# Minibinder swaps against N-terminal acetyltransferase NatA

The target was the eukaryotic N-terminal amino-acid N(alpha)-acetyltransferase NatA.

Target sequence: MNIRNAKPTDLFSMRDCNLDCLPENYVMKYYFYHGLSWPQLSYIAEEADGEIVGYVLAKMEEDPDDLPYGHITSLAVKRSHRRLGLAKTLMTMASRAMVENFQARYVSLHVRKSNRAALSLYKKTLNFAVSEIEPKYYADGEDAYAMKKDLKPFWDLYAPSDLHFKAEKEKNKHD

Starting binder: ESLQEEYKELRKELKKYFKPYLEENGKSELFDKYLPDDDMSSFRGFLPEILFNMPDEEFEKFQEFFKKFLQ

A model of the two together, with the target as the first chain:
């Protein structure tokens, strides 16, 4: 099992993986948009034979109100490869890259209120917190939890050194 | 930033691909607005304007180009 940064050649296989894993399917244009605009932020998990069994697709939000932050657009792991820590590793690598390359202060995502497994993963394993409920966020009318994770733990390790001192004043505003 | 250098050649080839497409479709202003430099910020503004407004037939051609370029 190898987890690596996605290459342009992987974009088609990432969409194929999504079609096998999730009901929310993104058109190929979205994989081009993310993979070519933020190449540092997409990661794949592959078997020895090159089969992609999981991926994360992420971006930086383009119009932040104040602080730069990232967004996880899609995270998928094939059912046959779940509970191996792949989702955690993919998310961690994307989050690290957000700090290293884009000085992100936090990362956000949306999850269906009814998706208890994903909610448990984000809250208990990945330390995301619910920031708000967005009504009728999904096309079928289901609400989403908007979730955020503070990236301060990565700043001491991975941020450019000239930015370290700015991060320490934010800790009490984003819990 | 090293990854941005690896993508420099890909961005140049994408610019070459999209320029005649934009000219033939009366959208040369998008090229002028976004593409005079290799900056990733400009490229990020350009890409969604093209991709999400591209008709399905033209997008299929782009995908075939993209696959061939990566061979």

Nothing was tested at the bench: all structures and effects on binding are model predictions.

## Around target Pro8 and Ser37

Trial 1 made L10Y and M40D in the starting binder, which served as the reference, the best design so far. Binder Leu10 had rested on target Pro8, and Met40 on target Ser37. The variant's predicted binding fell far short of the reference's. Tyr10 still reached Pro8, but Asp40 found no stable partner, and binder Phe43 lost target Leu36. A short, charged side chain probably could not replace methionine's packing, though tyrosine's bulk may also have mattered.

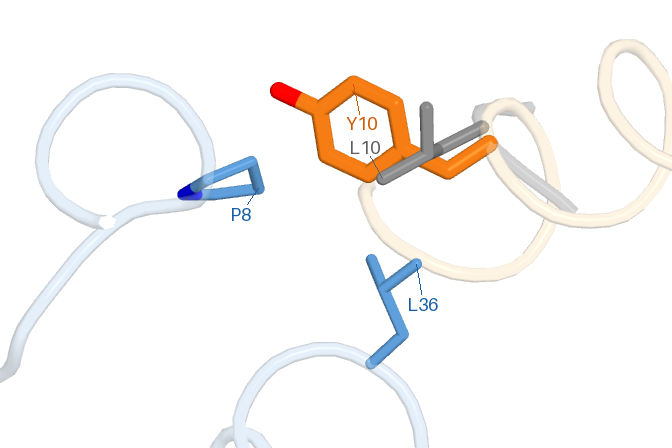
L10Y beside target Pro8 and Leu36, with the old side chain gray, the new one orange and target residues blue, as in all close-ups. These views use one predicted model apiece and draw its polar contacts as dashes; the discussion ignores those that don't recur across predictions.

Trial 2 combined R44E and Q63T. Binder Arg44 had hydrogen-bonded to the backbone of target Ser37 and lain against Ser37, Trp38 and Phe102, while binder Gln63 touched target Phe12 and Phe32. The model reported impaired binding. Glu44 kept only Trp38, Thr63 kept only Phe32, and binder Met40 left Ser37. Both replacements were shorter, and glutamate lacks arginine's hydrogen-bond donors, so either could have contributed.

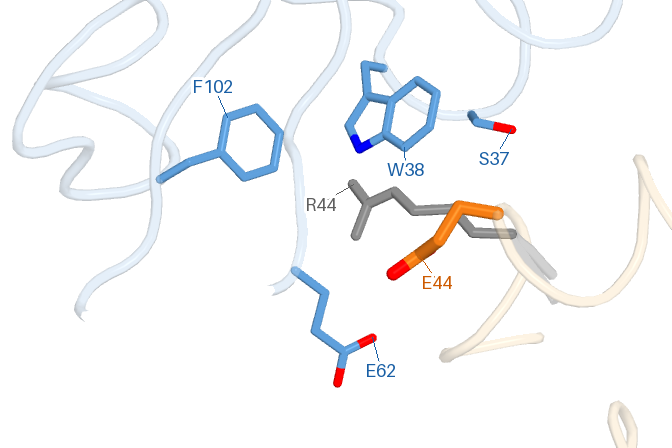
R44E with target Ser37, Trp38, Glu62 and Phe102.

## Helix 1 and the target's Lys29–Tyr33 face

Trial 3 paired L3N with F52M. Binder Leu3 had touched target Pro39, and Phe52 had covered target Lys29, Tyr30 and Tyr33. The variant was predicted to engage the target less strongly than the reference. Asn3 traded Pro39 for a hydrogen bond to target Asn5, Met52 missed Tyr33, and binder Phe66 lost target Leu36. The new polar contact apparently did not repay the lost nonpolar packing.

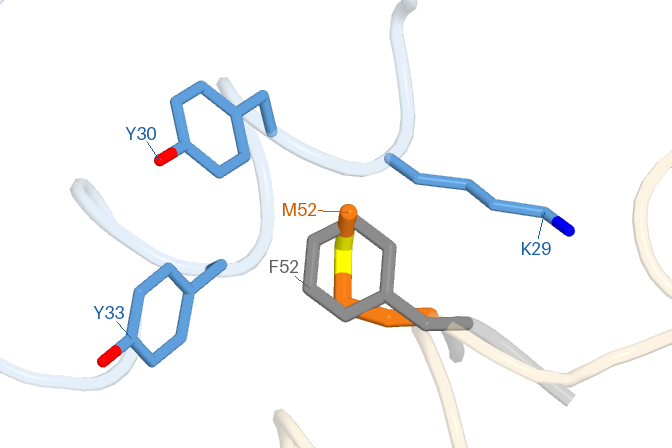
F52M with target Lys29, Tyr30 and Tyr33.

Trial 4 introduced L3H and L51R. Binder Leu3 had met target Pro39; Leu51 had leaned on target Phe32 and hydrogen-bonded through its backbone to target Lys29. Predicted affinity was greatly diminished. The model could not place the variant reliably, leaving no contacts to interpret. A charged arginine beside Phe32 and near Lys29 was a plausible problem, but the histidine was not tested separately.

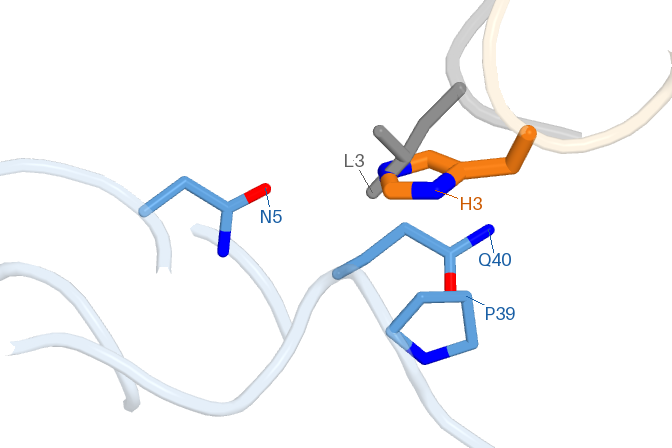
L3H near target Asn5, Pro39 and Gln40, with the variant laid onto the reference's pose.

Trial 5 made Y7W and F52V. Binder Tyr7 had contacted target Pro8 and Pro39, and Phe52 the target's Lys29, Tyr30 and Tyr33. In predicted binding, the variant underperformed the reference. Trp7 hydrogen-bonded to the backbone of target Ala6 and spread onto Lys7, Leu11, Gly35 and Leu36. Binder Leu10 and Leu14 also reached Leu36, although Phe66 lost it. Val52, however, only grazed Lys29. Uncovering the target's tyrosines may have outweighed the broader contact elsewhere.

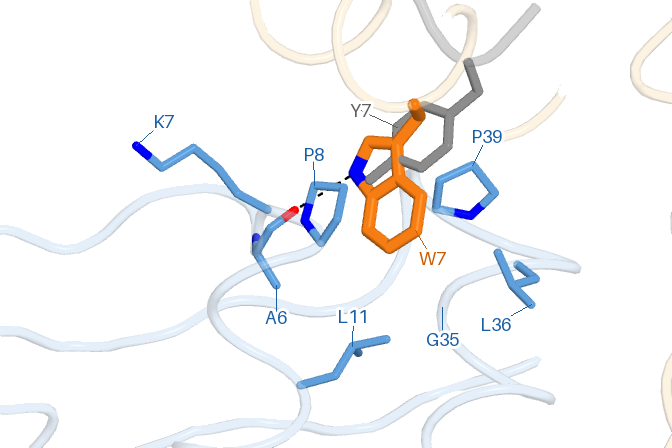
Y7W among target Ala6, Pro8, Leu11, Leu36 and Pro39.

Trial 6 joined F52L and Q63I. Binder Phe52 had sat on target Lys29, Tyr30 and Tyr33, and Gln63 on target Phe12 and Phe32. The model indicated severely impaired binding. Both new residues kept those partners, but the hydrogen bonds from binder Arg44 to target Ser37 and binder Leu51 to target Lys29 disappeared, as did Met40's contact with Ser37. The altered shapes may have shifted how the binder seated.

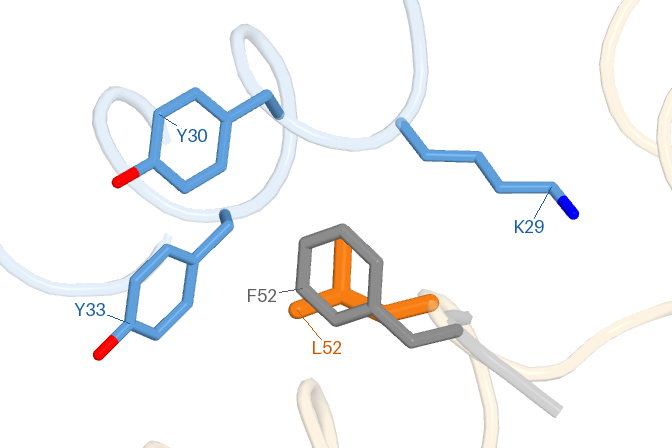
F52L against target Lys29, Tyr30 and Tyr33.

Trial 7 tested L10G with F62W. Binder Leu10 had touched target Pro8, and Phe62 target Phe32. The variant was expected to engage the target far less strongly than the reference. No trustworthy binding pose emerged. Glycine removes a side chain and tends to loosen helices, while tryptophan may have crowded Phe32; either explanation was possible.

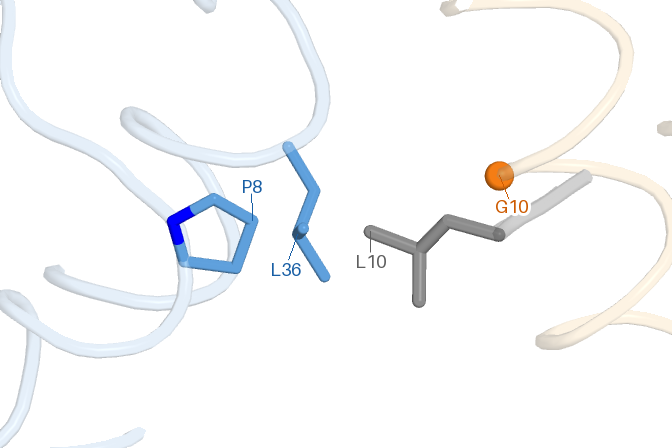
L10G near target Pro8 and Leu36, with the variant laid onto the reference's pose.

## The target's Leu36–Pro39 stretch

Trial 8 combined L3I and M40N, where binder Leu3 had contacted target Pro39 and Met40 target Ser37. Computed affinity declined relative to the reference. Ile3 merely brushed target Asn5, Ala6 and Pro39. Asn40 made no lasting contact, and binder Phe43 again lost target Leu36. The echo of Asp40 suggested that short polar residues suited position 40 poorly, although neither was tried alone.

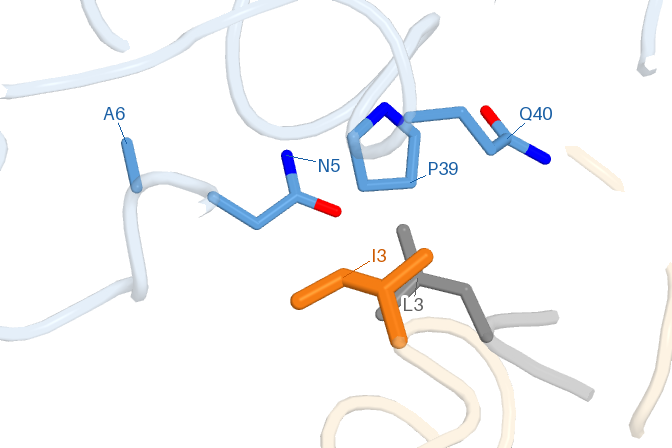
L3I with target Asn5, Ala6, Pro39 and Gln40.

Trial 9 made R44L alone. Binder Arg44 had supplied a hydrogen bond to the target's Ser37 backbone and packing against Ser37, Trp38 and Phe102. Modelled binding trailed the reference's by a wide margin. Leu44 still touched Ser37 and Trp38 but lost Phe102 and the hydrogen bond. Binder Leu47 picked up Ser37 as Met40 let it go. The site evidently needed arginine's reach or polar tip as well as hydrocarbon packing.

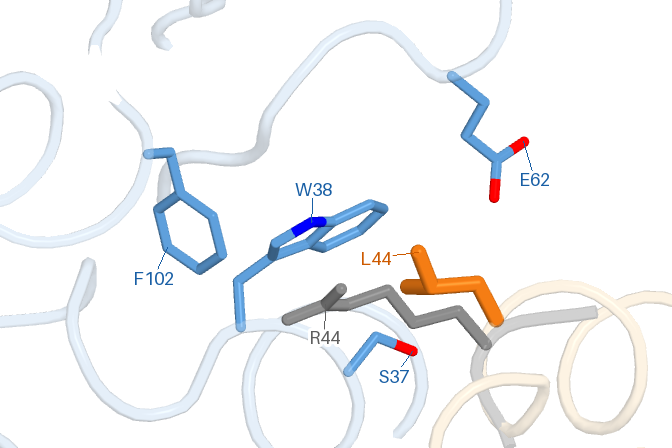
R44L with target Ser37, Trp38, Glu62 and Phe102.

## The target's Ala6–Phe12 patch

Trial 10 made F66Y. Binder Phe66 had nestled among target Pro8, Leu11, Phe12, Phe32 and Leu36. The model reported improved binding, and this variant became the reference. Tyr66 kept all those partners except Leu11 and hydrogen-bonded to the Pro8 backbone, while binder Tyr7 gained target Leu36. The hydroxyl probably added a polar anchor without sacrificing the ring's fit.

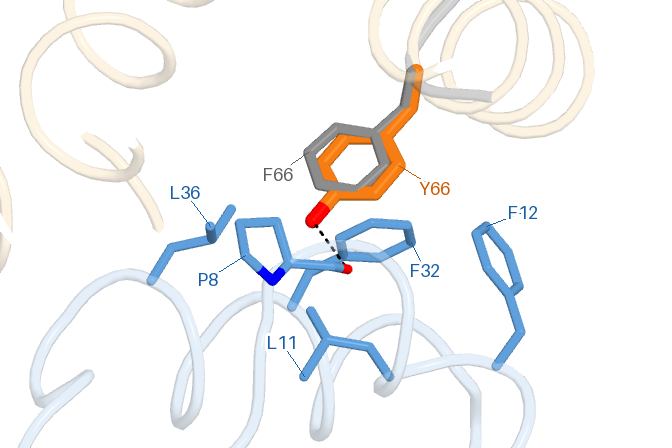
F66Y among target Pro8, Leu11, Phe12, Phe32 and Leu36.

Trial 11 paired Y7F with R44D. In the new reference, binder Tyr7 hydrogen-bonded to the target's Ala6 backbone and touched Lys7, Pro8, Leu36 and Pro39. Binder Arg44 bonded to the target's Ser37 backbone and lay on Ser37 and Trp38. The variant was predicted to bind much less strongly. Phe7 lost Ala6 and Lys7, and Asp44 retained only Trp38. Binder Phe43 gained a backbone hydrogen bond to Ser37, which apparently could not make up for the missing side-chain donors.

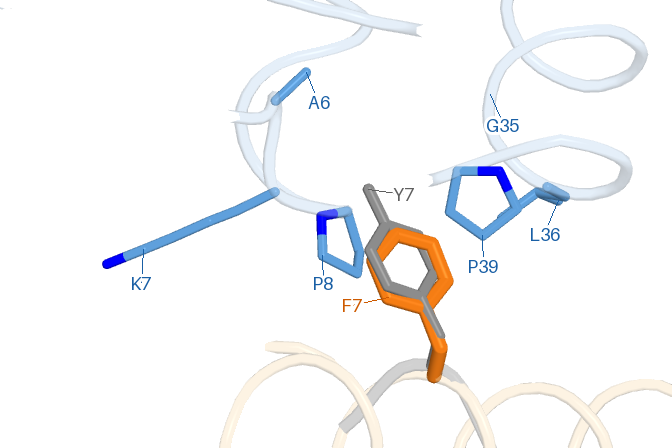
Y7F with target Ala6, Lys7, Pro8, Leu36 and Pro39.

## Along binder helices 1, 3 and 4

Trial 12 made P48D at a binder proline that rested on target Tyr33. Predicted affinity stayed about level with the reference's, and the swap was not kept. Asp48 also contacted Tyr33, suggesting that this spot could accommodate a small charged side chain.

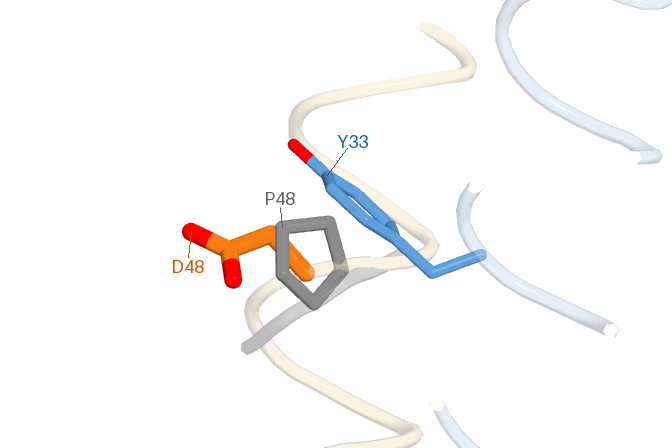
P48D beside target Tyr33.

Trial 13 introduced P20V and S41K. Neither binder residue, Pro20 in helix 1 or Ser41 in helix 3, had a persistent target contact. The variant outperformed the reference in predicted binding and replaced it, carrying both swaps alongside F66Y. The new residues made no stable contact either, but binder Gln4 gained a hydrogen bond to target Asn5, and binder Leu14 reached target Leu36. The effect was probably indirect, perhaps because removing a proline let helix 1 settle, though neither swap was isolated.

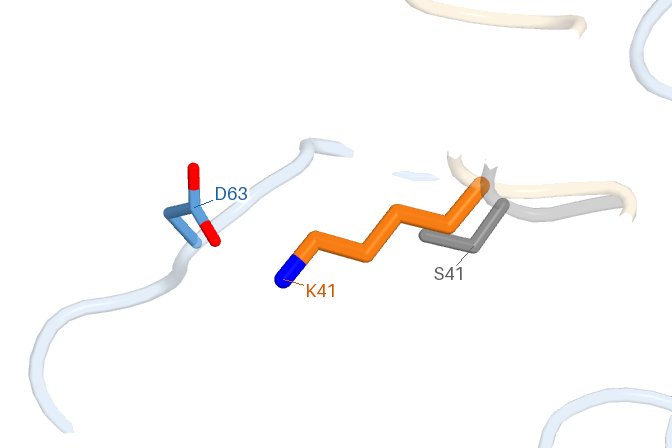
S41K with target Asp63.

Trial 14 made L3K. Binder Leu3 by then lay against target Asn5 and Lys7. The model indicated weakened binding. Lys3 held no contact, and nearby binder residues lost partners: Gln4 its bond to Asn5, Glu6 its contact with Pro8, and Tyr7 its contact with Lys7. Binder Leu51 gained target Tyr33. Losing leucine's packing, perhaps compounded by repulsion from target Lys7, likely loosened the start of helix 1.

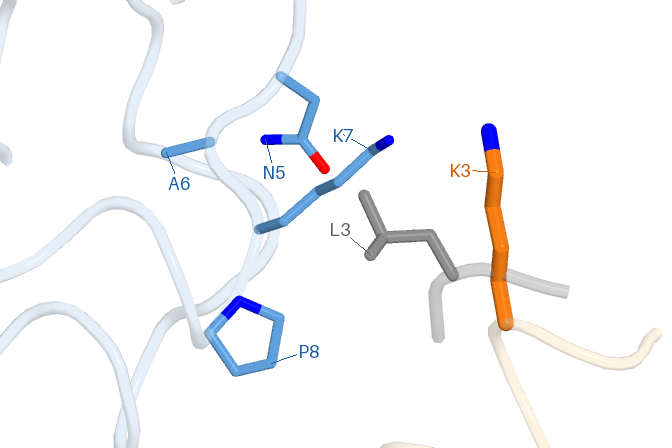
L3K near target Asn5, Ala6, Lys7 and Pro8.

Trial 15 combined L14Y and F59Y. Binder Leu14 had touched target Leu36, and Phe59 target Met28, Lys29 and Phe32. The variant was computed to engage the target far more weakly than the reference. Tyr14 kept Leu36, while Tyr59 hydrogen-bonded to the Lys29 backbone but lost Met28. The bonds from binder Met54 to Lys29 and binder Gln4 to target Asn5 vanished. The larger side chains may have disturbed existing contacts, though their separate effects were unknown.

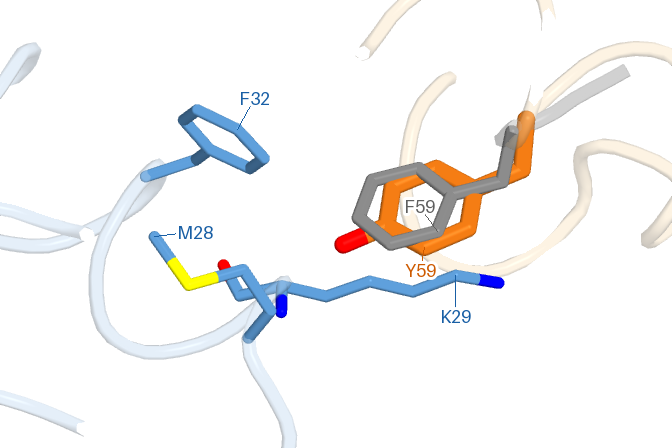
F59Y with target Met28, Lys29 and Phe32.

## The resulting design

The best design came from trial 13 and carried P20V, S41K and F66Y. It was predicted to bind far better than the starting binder, with a confidently modelled interface.

Final binder: ESLQEEYKELRKELKKYFKVYLEENGKSELFDKYLPDDDMKSFRGFLPEILFNMPDEEFEKFQEFYKKFLQ

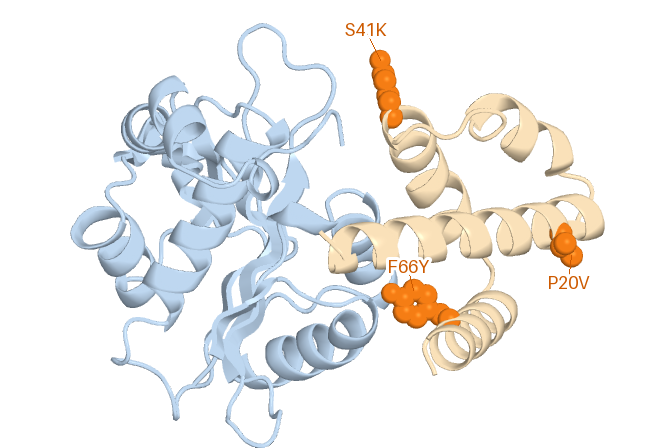
The final complex, with the target pale blue, the binder pale orange and side chains that differ from the start as orange spheres.

## What the target wants from a binder

The predictions favored a nonpolar, largely aromatic surface with hydrogen bonds to the target's backbone. The clearest preferences, from single swaps, were binder Tyr66 anchoring to target Pro8, Arg44 reaching target Ser37, and leucine over lysine at binder position 3. Position 48 tolerated aspartate, and Val20 with Lys41 helped as a pair without stable target contacts.

Paired swaps gave less certain support to the remaining contacts. They favored binder Tyr7, Leu10 and Leu14 over target Pro8 and Leu36, a long nonpolar Met40 at target Ser37, and Phe52's ring across target Lys29, Tyr30 and Tyr33. Around target Phe32, they favored keeping binder Leu51, Phe59, Phe62 and Gln63.

The predictions argued against shorter or acidic residues at binder position 44, short polar ones at 40, and nonaromatic ones at 52. They also discouraged adding bulk or a hydrogen bond at the expense of established contacts.